Reading a binding surface on a guanine-specific ribonuclease, one swap at a time

The surface that this small helical binder covers is crowded with charge. Arginines and a lysine sit close to glutamates, with a few aromatic side chains between them. It belongs to a bacterial guanine-specific ribonuclease with a cold-shock DNA-binding domain, an enzyme of the kind that cuts RNA at guanines; the chain shown may be one domain of it.

Target sequence: MAPSASSTKSAAADGTCDLSGLPPEADKTVELIQAGGPFPYPRNDGVVFGNYEGRLPKHERGYYHEYTVPTPGSKHRGKRRIVTGGAPQNDPPEYYYTGDHYESFCLIGGM

Starting binder, the first parent: QSFAEVVRKNPEIRELFEQLEDLYDVSYDAAFEFIERIWRNGASEEQVMQIMQALIAEKLAKQ

Predicted starting complex, target first:
Amino acid sequence: MAPSASSTKSAAADGTCDLSGLPPEADKTVELIQAGGPFPYPRNDGVVFGNYEGRLPKHERGYYHEYTVPTPGSKHRGKRRIVTGGAPQNDPPEYYYTGDHYESFCLIGGM
Amino acid sequence: QSFAEVVRKNPEIRELFEQLEDLYDVSYDAAFEFIERIWRNGASEEQVMQIMQALIAEKLAKQ
């Protein structure tokens, strides 16, 4: 049961993923989102994500917010993020993960 | 052709965005919006990359 292989309006390119298969820092980031912070990168965590490359389904501005998933041992924010979709922001219906700096996303299942 | 399309097709530009975000401590959206304005004002892809590289070099020189 593959996702559609043909061109589609949906930008969710990689399908779904389980939180248990992601870096353990993703688990902590979900915890912080649901707690409302505090976040490790307060200038950048929780900000609106504009989806300018259109890789996620299209929604109005303010639908998506992004959060850093820290990479252990790195002094930089790295490539890993969780993007939330929908309201409320601390208990949203959708959580997306990217490990490649917004090039691809999977929808975190079982949320 | 949109700037989003330019970014999608050029992995080097994505790597430059990652560096700008880290060096300037800004979100992807903020960096994207800034560079997109330069492109929208008439810069070519090559000129956009040169400007991004210059911004990176400038920040590294001040560290």
């Amino acid at each position: 049961m593959a996702p559609s292989a043909s061109s589609t309006k949906s930008a969710a390119a990689d399908g779904t993923c389980d939180l248990s298969g992601l870096p353990p820092e993703a688990d902590k980031t979900v915890e912080l989102i649901q707690a409302g912070g505090p976040f490790p990168y307060p200038r950048n965590d929780g900000v609106v994500f504009g989806n300018y490359e259109g890789r996620l389904p299209k929604h109005e501005r303010g639908y998506y917010h992004e959060y850093t998933v820290p990479t252990p041992g790195s002094k930089h924010r790295g490539k890993r993020r969780i993007v939330t979709g929908g309201a409320p922001q601390n208990d949203p219906p959708e959580y997306y993960y990217t490990g490649d700096h917004y090039e691809s996303f999977c929808l975190i299942g079982g949320m | 052709q949109s700037f989003a399309e330019v970014v999608r097709k050029n992995p080097e530009i994505r790597e430059l965005f990652e560096q700008l975000e880290d060096l300037y401590d800004v979100s992807y959206d903020a960096a994207f919006e800034f560079i997109e304005r330069i492109w929208r004002n008439g810069a070519s892809e090559e000129q956009v990359m040169q400007i991004m590289q210059a911004l990176i070099a400038e920040k590294l020189a001040k560290q």

Every structure and every verdict on binding here is computed from a model, not measured.

In the starting model, the binder's helix 2 brings Arg14 to the target's Glu53, and Glu15, Glu18, Glu21 and Asp22 to a stretch holding His76, Arg77, Lys79, Arg81 and His101. The loop after it, residues 25 to 27, meets the target's Arg43, Asn44 and Arg77. Helix 3 lays Tyr28, Asp29, Phe32 and Glu33 along the target's Phe49 to Glu53, and helix 1 adds Arg8. A candidate replaces the parent only if it is predicted to bind better.

1. The first candidate swaps phenylalanine 17 to leucine, aspartate 29 to serine and glutamate 58 to arginine. Phe17 only grazes the target's His101 and Glu58 touches nothing. Asp29 packs against Phe49 and Tyr52, hydrogen-bonds to the backbone of Gly50, and lies near Glu66, a like charge. Is this trio expected to be affinity-enhancing or affinity-reducing?
Prediction: neither; it ranks about level, and the parent stays. Ser29 keeps the Gly50 hydrogen bond and the Tyr52 packing but loses Phe49. Leu17 and Arg58 make no steady contact. With three swaps together, the contacts cannot say what each contributes.

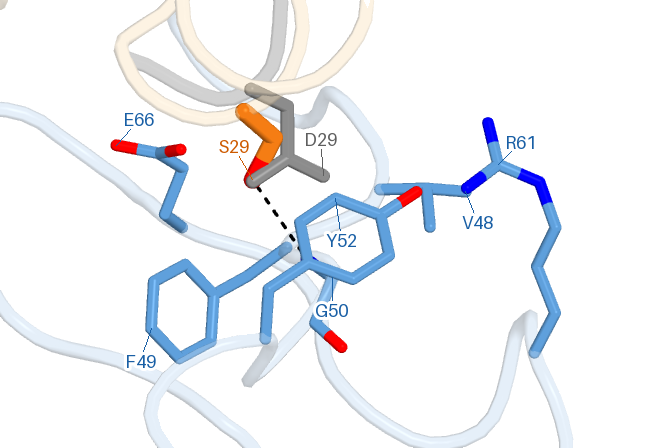
Close-up of aspartate 29 to serine, old side chain gray, new one orange, and target residues blue, including Phe49, Gly50, Tyr52 and Glu66. Dashes in these pictures mark polar contacts in a single prediction; a bond that most other predictions lack is treated as absent in the text.

2. Now swap arginine 14 to leucine, aspartate 29 to leucine and glutamate 33 to methionine. Arg14 forms a salt bridge with the target's Glu53, hydrogen-bonds to the backbone of His101 and packs on Glu103, though Arg55 is a like charge nearby. Asp29 is as before, and Glu33 hydrogen-bonds to and packs on Tyr52. Does the binder hold onto the target any differently?
Prediction: yes, it loses hold, by a large margin, and the parent stays. The model finds no dependable placement for the new side chains. A likely reason is that three charged residues become greasy ones on a surface rich in charge, but the blame cannot be divided.

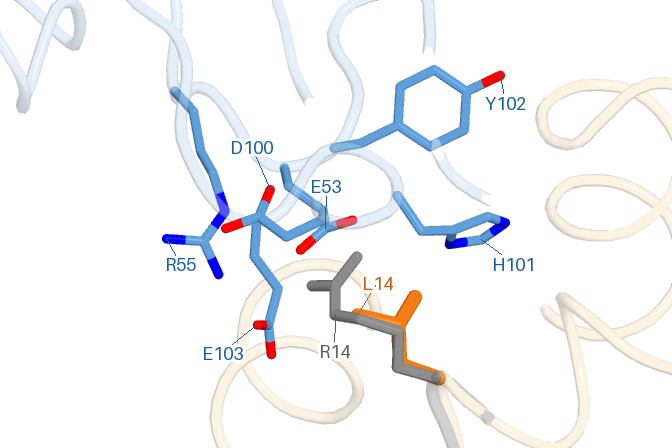
Close-up of arginine 14 to leucine, laid onto the earlier design's pose, with target residues Glu53, Arg55, His101 and Glu103.

3. This candidate swaps alanine 4 to phenylalanine, arginine 14 to leucine and glutamate 33 to leucine. Ala4, on helix 1, just brushes the target's Tyr52 and Glu53; Arg14 and Glu33 have the contacts already described. Would it be preferred over the parent?
Prediction: no, the parent binds far better and stays. Phe4 does pack on Tyr52 and Glu53, and Leu33 still packs on Tyr52. Leu14, however, keeps only the Glu103 packing, and the binder's Arg8 loses its packing on Glu53 and Arg55. The lost salt bridge and hydrogen bonds probably outweigh the added packing.

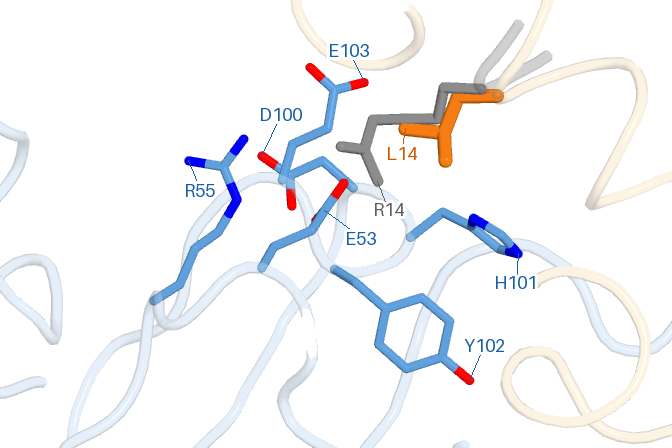
Close-up of arginine 14 to leucine in the second trio, with target residues Glu53, Arg55, His101 and Glu103.

4. Swap arginine 37 to lysine, on helix 3, where the arginine has no steady contact with the target. Is binding preserved, improved or reduced?
Prediction: preserved, at about the same level; the parent stays. Lys37 touches nothing either, and the positive charge is unchanged, so there is little reason for a shift.

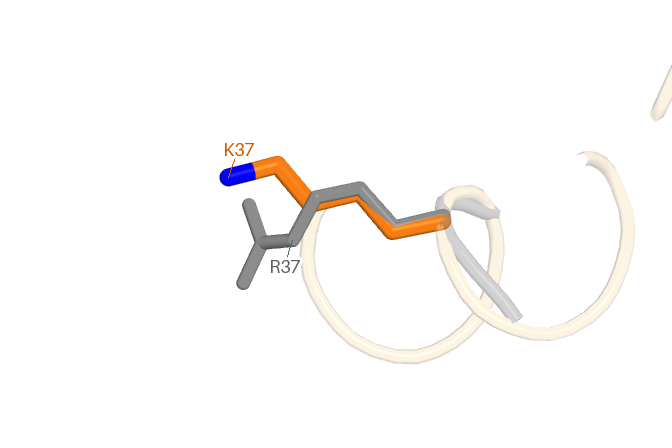
Close-up of arginine 37 to lysine, with no target residue close enough to be drawn.

5. Here glutamate 21 becomes tryptophan, aspartate 25 becomes histidine and phenylalanine 32 becomes lysine. Glu21 forms salt bridges with the target's Arg77 and Arg81 and both hydrogen-bonds to and packs on His101. Asp25 pairs with Arg43 and hydrogen-bonds to Asn44. Phe32 packs on Tyr52. Is complex formation favoured or disfavoured?
Prediction: strongly disfavoured; the parent stays. None of the three new side chains settles into a reliable position. Two acids facing arginines are gone, along with an aromatic contact, and any of these losses could matter.

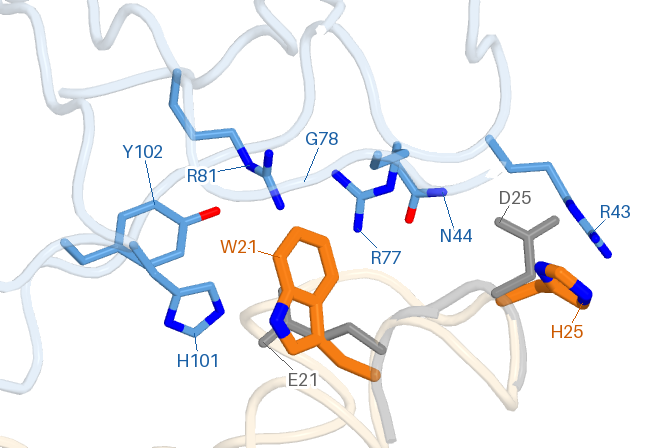
Close-up of glutamate 21 to tryptophan and aspartate 25 to histidine, laid onto the earlier design's pose, with target residues Arg43, Asn44, Arg77, Arg81 and His101.

6. Give a call on arginine 14 to tyrosine, valine 26 to lysine and glutamate 33 to phenylalanine: keep, cut or indifferent? Arg14 and Glu33 hold the target's Glu53 and Tyr52 as before, while Val26, in the loop, uses its backbone to hydrogen-bond to Arg77.
Prediction: cut; binding worsens greatly, and the parent stays. The new side chains have no trustworthy placement. Losing the charge pairing with Glu53 is a plausible contributor, but the swaps are not separated.

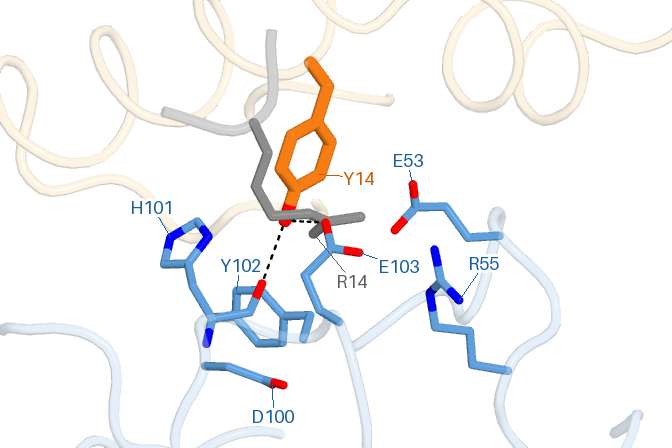
Close-up of arginine 14 to tyrosine, with target residues Glu53, Arg55, His101 and Glu103.

7. This candidate repeats phenylalanine 17 to leucine and glutamate 58 to arginine, but turns aspartate 29 into asparagine instead of serine. The old contacts are those of the first candidate. Is it expected to be enhancing or reducing?
Prediction: reducing, and heavily; the parent stays. Yet Asn29 hydrogen-bonds to the backbones of Val48 and Gly50 and still packs on Phe49 and Tyr52, and Arg14 gains a hydrogen bond to His101. The contacts do not explain the result. What the pair of trials does show is that, beside the same two companions, serine is predicted to suit position 29 far better than asparagine.

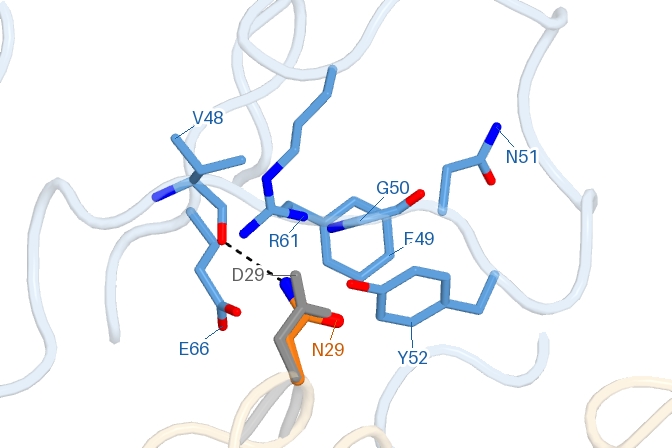
Close-up of aspartate 29 to asparagine, with target residues Val48, Phe49, Gly50, Tyr52 and Glu66.

8. Swap glutamate 18 to isoleucine, in the middle of helix 2. Glu18 forms a salt bridge with the target's Lys79 and packs on Lys79 and His101. Does the binder hold on any differently?
Prediction: yes, it holds on better, and this candidate becomes the parent. Ile18 keeps both packing contacts and gives up the salt bridge, while Arg14 gains a hydrogen bond to His101. Perhaps a greasy side chain suits this spot, with the binder's Glu15 still there to pair with Lys79.

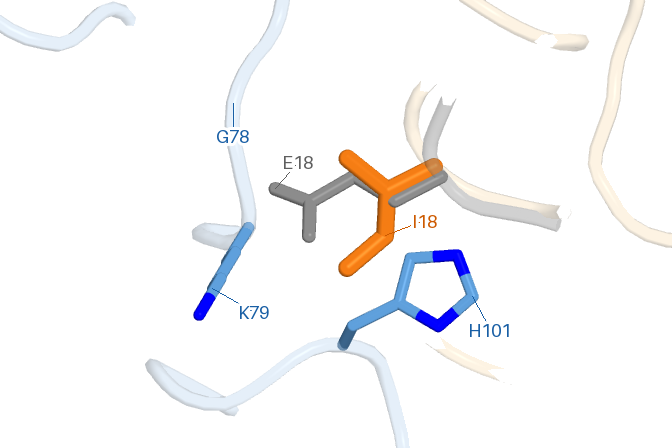
Close-up of glutamate 18 to isoleucine, with target residues Lys79 and His101.

9. On the new parent, swap alanine 4 to methionine. Ala4 still only skims the target's Tyr52 and Glu53. Would the candidate be preferred?
Prediction: no, the parent binds better and stays. Met4 packs on both Tyr52 and Glu53, so the contacts alone do not account for the drop; the longer side chain may be too big for the space.

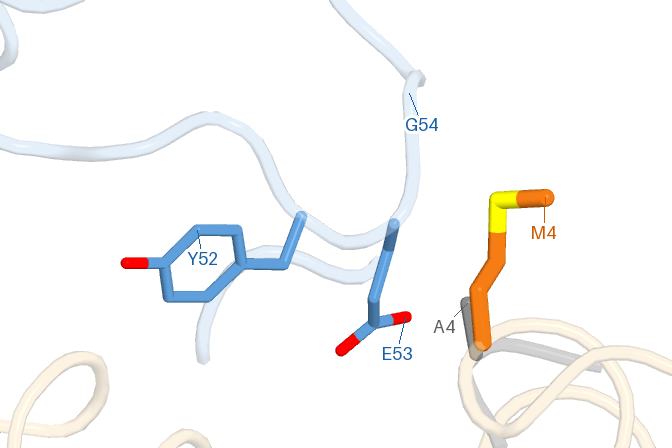
Close-up of alanine 4 to methionine, with target residues Tyr52 and Glu53.

10. Swap arginine 14 to glutamate, alone. In this parent Arg14 forms salt bridges with the target's Glu53 and Glu103, hydrogen-bonds to His101 and its backbone, and packs on His101 and Glu103. Is binding preserved, improved or reduced?
Prediction: sharply reduced; the parent stays. Glu14 still reaches His101 and Glu103, but now sets a negative charge beside two others. Glu33 gains a salt bridge with Arg61, while Glu15 loses the one with Lys79. Repulsion where there was attraction is the likely cause.

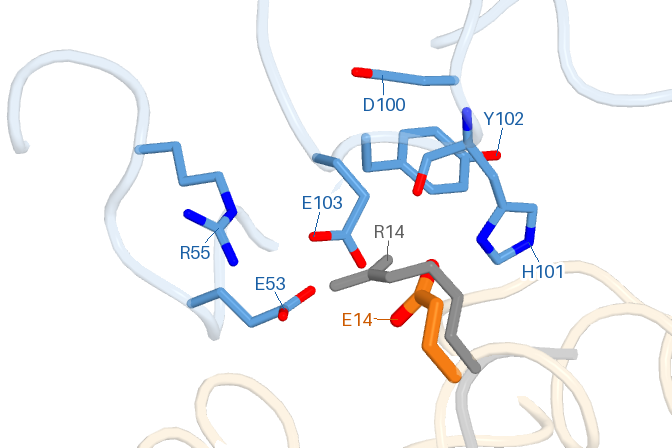
Close-up of arginine 14 to glutamate, with target residues Glu53, Arg55, His101 and Glu103.

11. Three swaps arrive together: alanine 4 to glycine, tyrosine 28 to phenylalanine and aspartate 29 to threonine. Tyr28 hydrogen-bonds to the target's Glu53 and packs on Glu53, His101 and Tyr102. Asp29 now also has a salt bridge with Arg61, besides its earlier contacts. Is complex formation favoured or disfavoured?
Prediction: favoured, and the candidate becomes the parent. Phe28 keeps all the packing without the hydrogen bond, Thr29 keeps only the bond to the Gly50 backbone, and Gly4 barely makes contact. Glu33 picks up the salt bridge with Arg61, which may make up for losing Asp29's. Which swap helps most is unresolved.

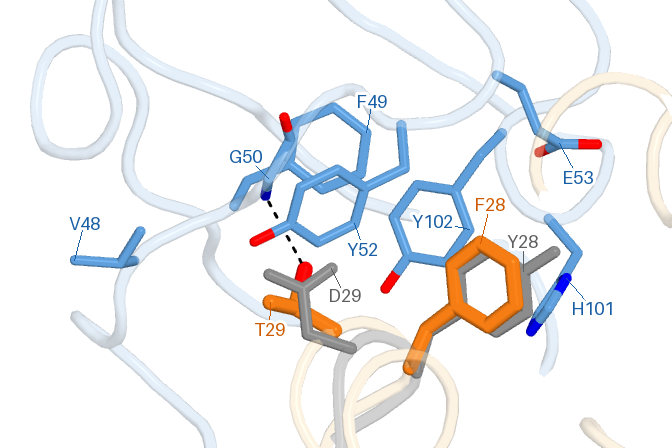
Close-up of aspartate 29 to threonine and tyrosine 28 to phenylalanine, with target residues Gly50, Tyr52, Glu53, His101 and Tyr102.

12. Give a call on phenylalanine 32 to isoleucine, on helix 3, where Phe32 packs on the target's Tyr52: keep, cut or indifferent?
Prediction: cut; binding worsens greatly, and the parent stays. The model cannot place Ile32 with any assurance. Isoleucine is greasy too, so the aromatic ring itself probably matters against Tyr52.

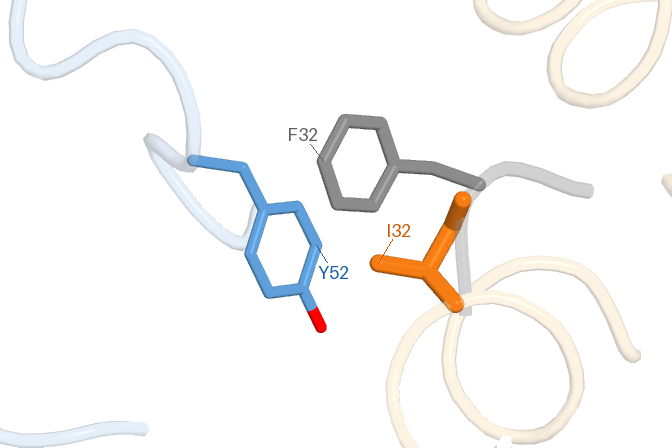
Close-up of phenylalanine 32 to isoleucine, with target residue Tyr52.

13. Swap valine 26 to isoleucine, glutamate 36 to methionine and glutamate 45 to lysine. Val26 offers its backbone to the target's Arg77; Glu36 and Glu45 make no steady contact. Enhancing or reducing?
Prediction: neither; the level is about the same, and the parent stays. Ile26 keeps the backbone hydrogen bond, as expected of a similar side chain. Met36 newly packs on Tyr52, but Phe28 loses its packing on Glu53.

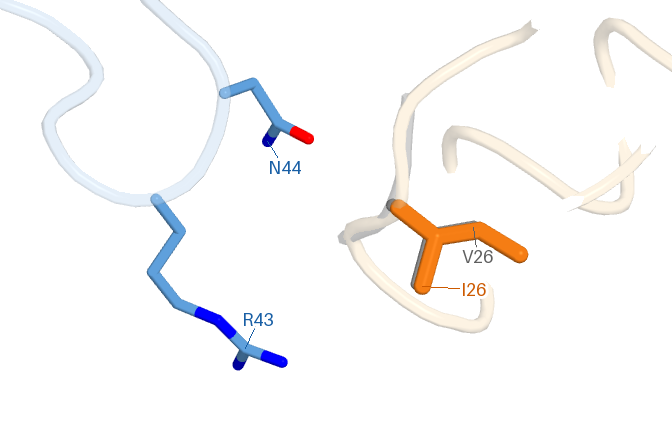
Close-up of valine 26 to isoleucine, with target residues Arg43 and Asn44.

14. Take glutamate 45 to lysine by itself, on helix 4, away from the target. Does the hold change?
Prediction: not really; it is about the same, and the parent stays. Lys45 also touches nothing, so even a reversed charge appears to matter little here.

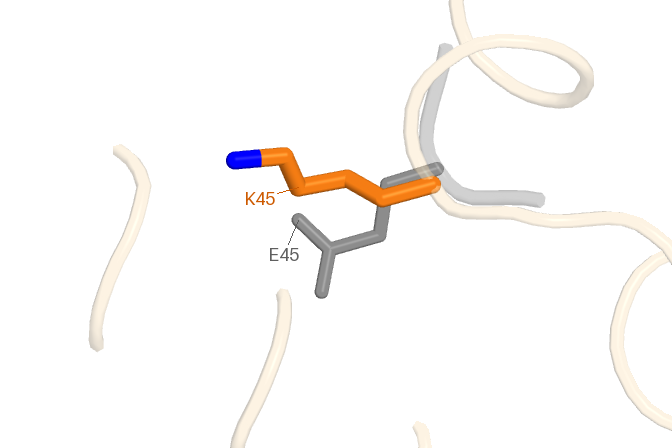
Close-up of glutamate 45 to lysine, with no target residue close enough to be drawn.

15. Swap serine 27 to tyrosine, in the loop, where the backbone of Ser27 hydrogen-bonds to the target's Asn44. Would the candidate be preferred?
Prediction: no, the parent binds far better and stays. Tyr27 has no steady contact, Arg14 loses its hydrogen bond to His101, and Glu21 stops packing on His101 and ends up near Glu66, a like charge. The bulky ring probably does not fit where the loop runs close to the target.

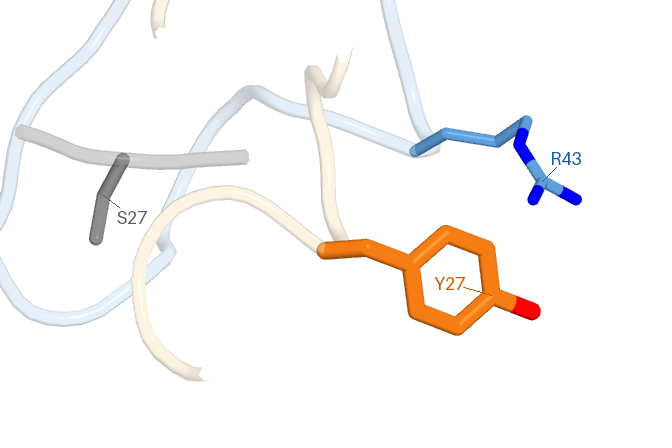
Close-up of serine 27 to tyrosine, the old binder laid onto the new pose, with target residue Arg43.

16. Swap leucine 20 to valine, on helix 2 but out of steady contact with the target. Is binding preserved, improved or reduced?
Prediction: preserved, at about the same level; the parent stays. Val20 makes no contact either, and the change in size is small.

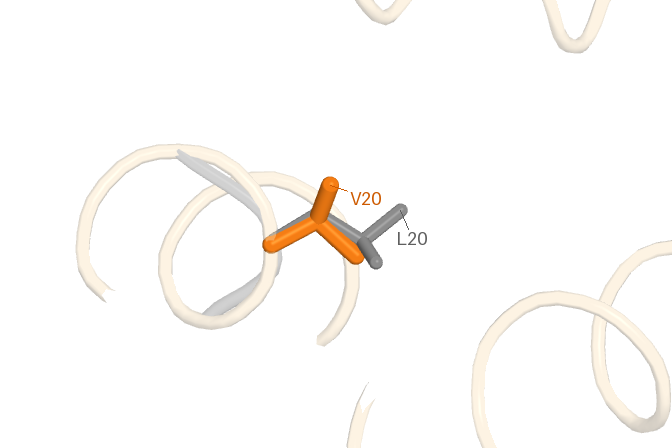
Close-up of leucine 20 to valine, with no target residue close enough to be drawn.

17. Swap arginine 40 to glutamate, near the end of helix 3, with no steady contact to lose. Is complex formation favoured or disfavoured?
Prediction: neither; it ranks about the same, and the parent stays. Glu40 is also out of contact, which probably explains why reversing the charge does so little.

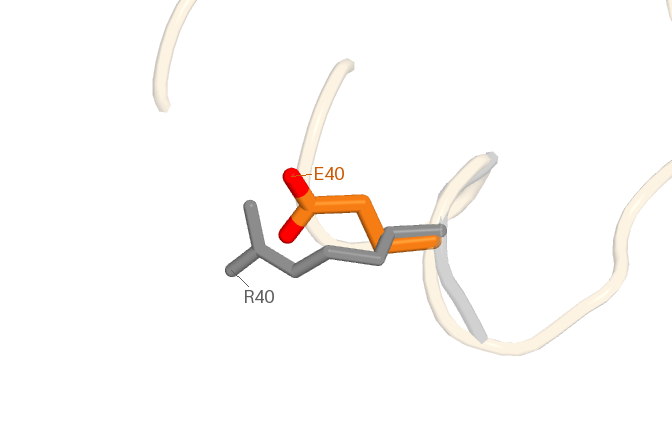
Close-up of arginine 40 to glutamate, with no target residue close enough to be drawn.

The best design overall is therefore the parent set by candidate 11. It carries glycine 4, isoleucine 18, phenylalanine 28 and threonine 29, and is predicted to bind far better than the start.

Final binder: QSFGEVVRKNPEIRELFIQLEDLYDVSFTAAFEFIERIWRNGASEEQVMQIMQALIAEKLAKQ

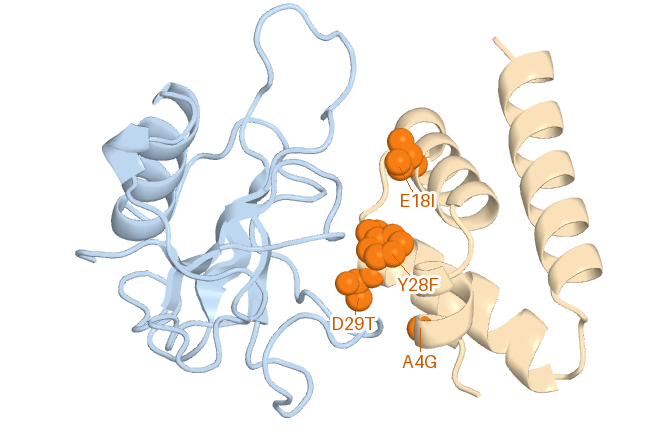
The whole final complex, target pale blue and binder pale orange, with the side chains that differ from the start as orange spheres.

What this target wants from a binder

The predictions favor a positive side chain at binder position 14, between the target's Glu53 and Glu103. Glutamate alone there is predicted to be far worse, and leucine and tyrosine appear only in groups that fail. They favor an aromatic ring at 32 against Tyr52: isoleucine fails alone, lysine within a group. In the loop, position 27 wants something small, since tyrosine alone costs a great deal.

Position 18 does better with greasy isoleucine than with glutamate, the clearest single gain. Position 4 seems to want a small residue: methionine alone is worse, and glycine sits within a winning group. Phenylalanine at 28 and threonine at 29 belong to that same group, so their separate worth is unknown. At 29, serine is tolerated and asparagine is not, for reasons the contacts do not reveal.

Glu21 and Asp25 face target arginines, and Glu33 meets Tyr52 and Arg61. Keeping these acids looks sensible, but they were changed only in groups, so the case is weaker. Positions 20, 37, 40 and 45, out of contact, tolerate the swaps tried. Above all, avoid placing a negative charge beside Glu53 and Glu103, and do not assume that more contact means better predicted binding.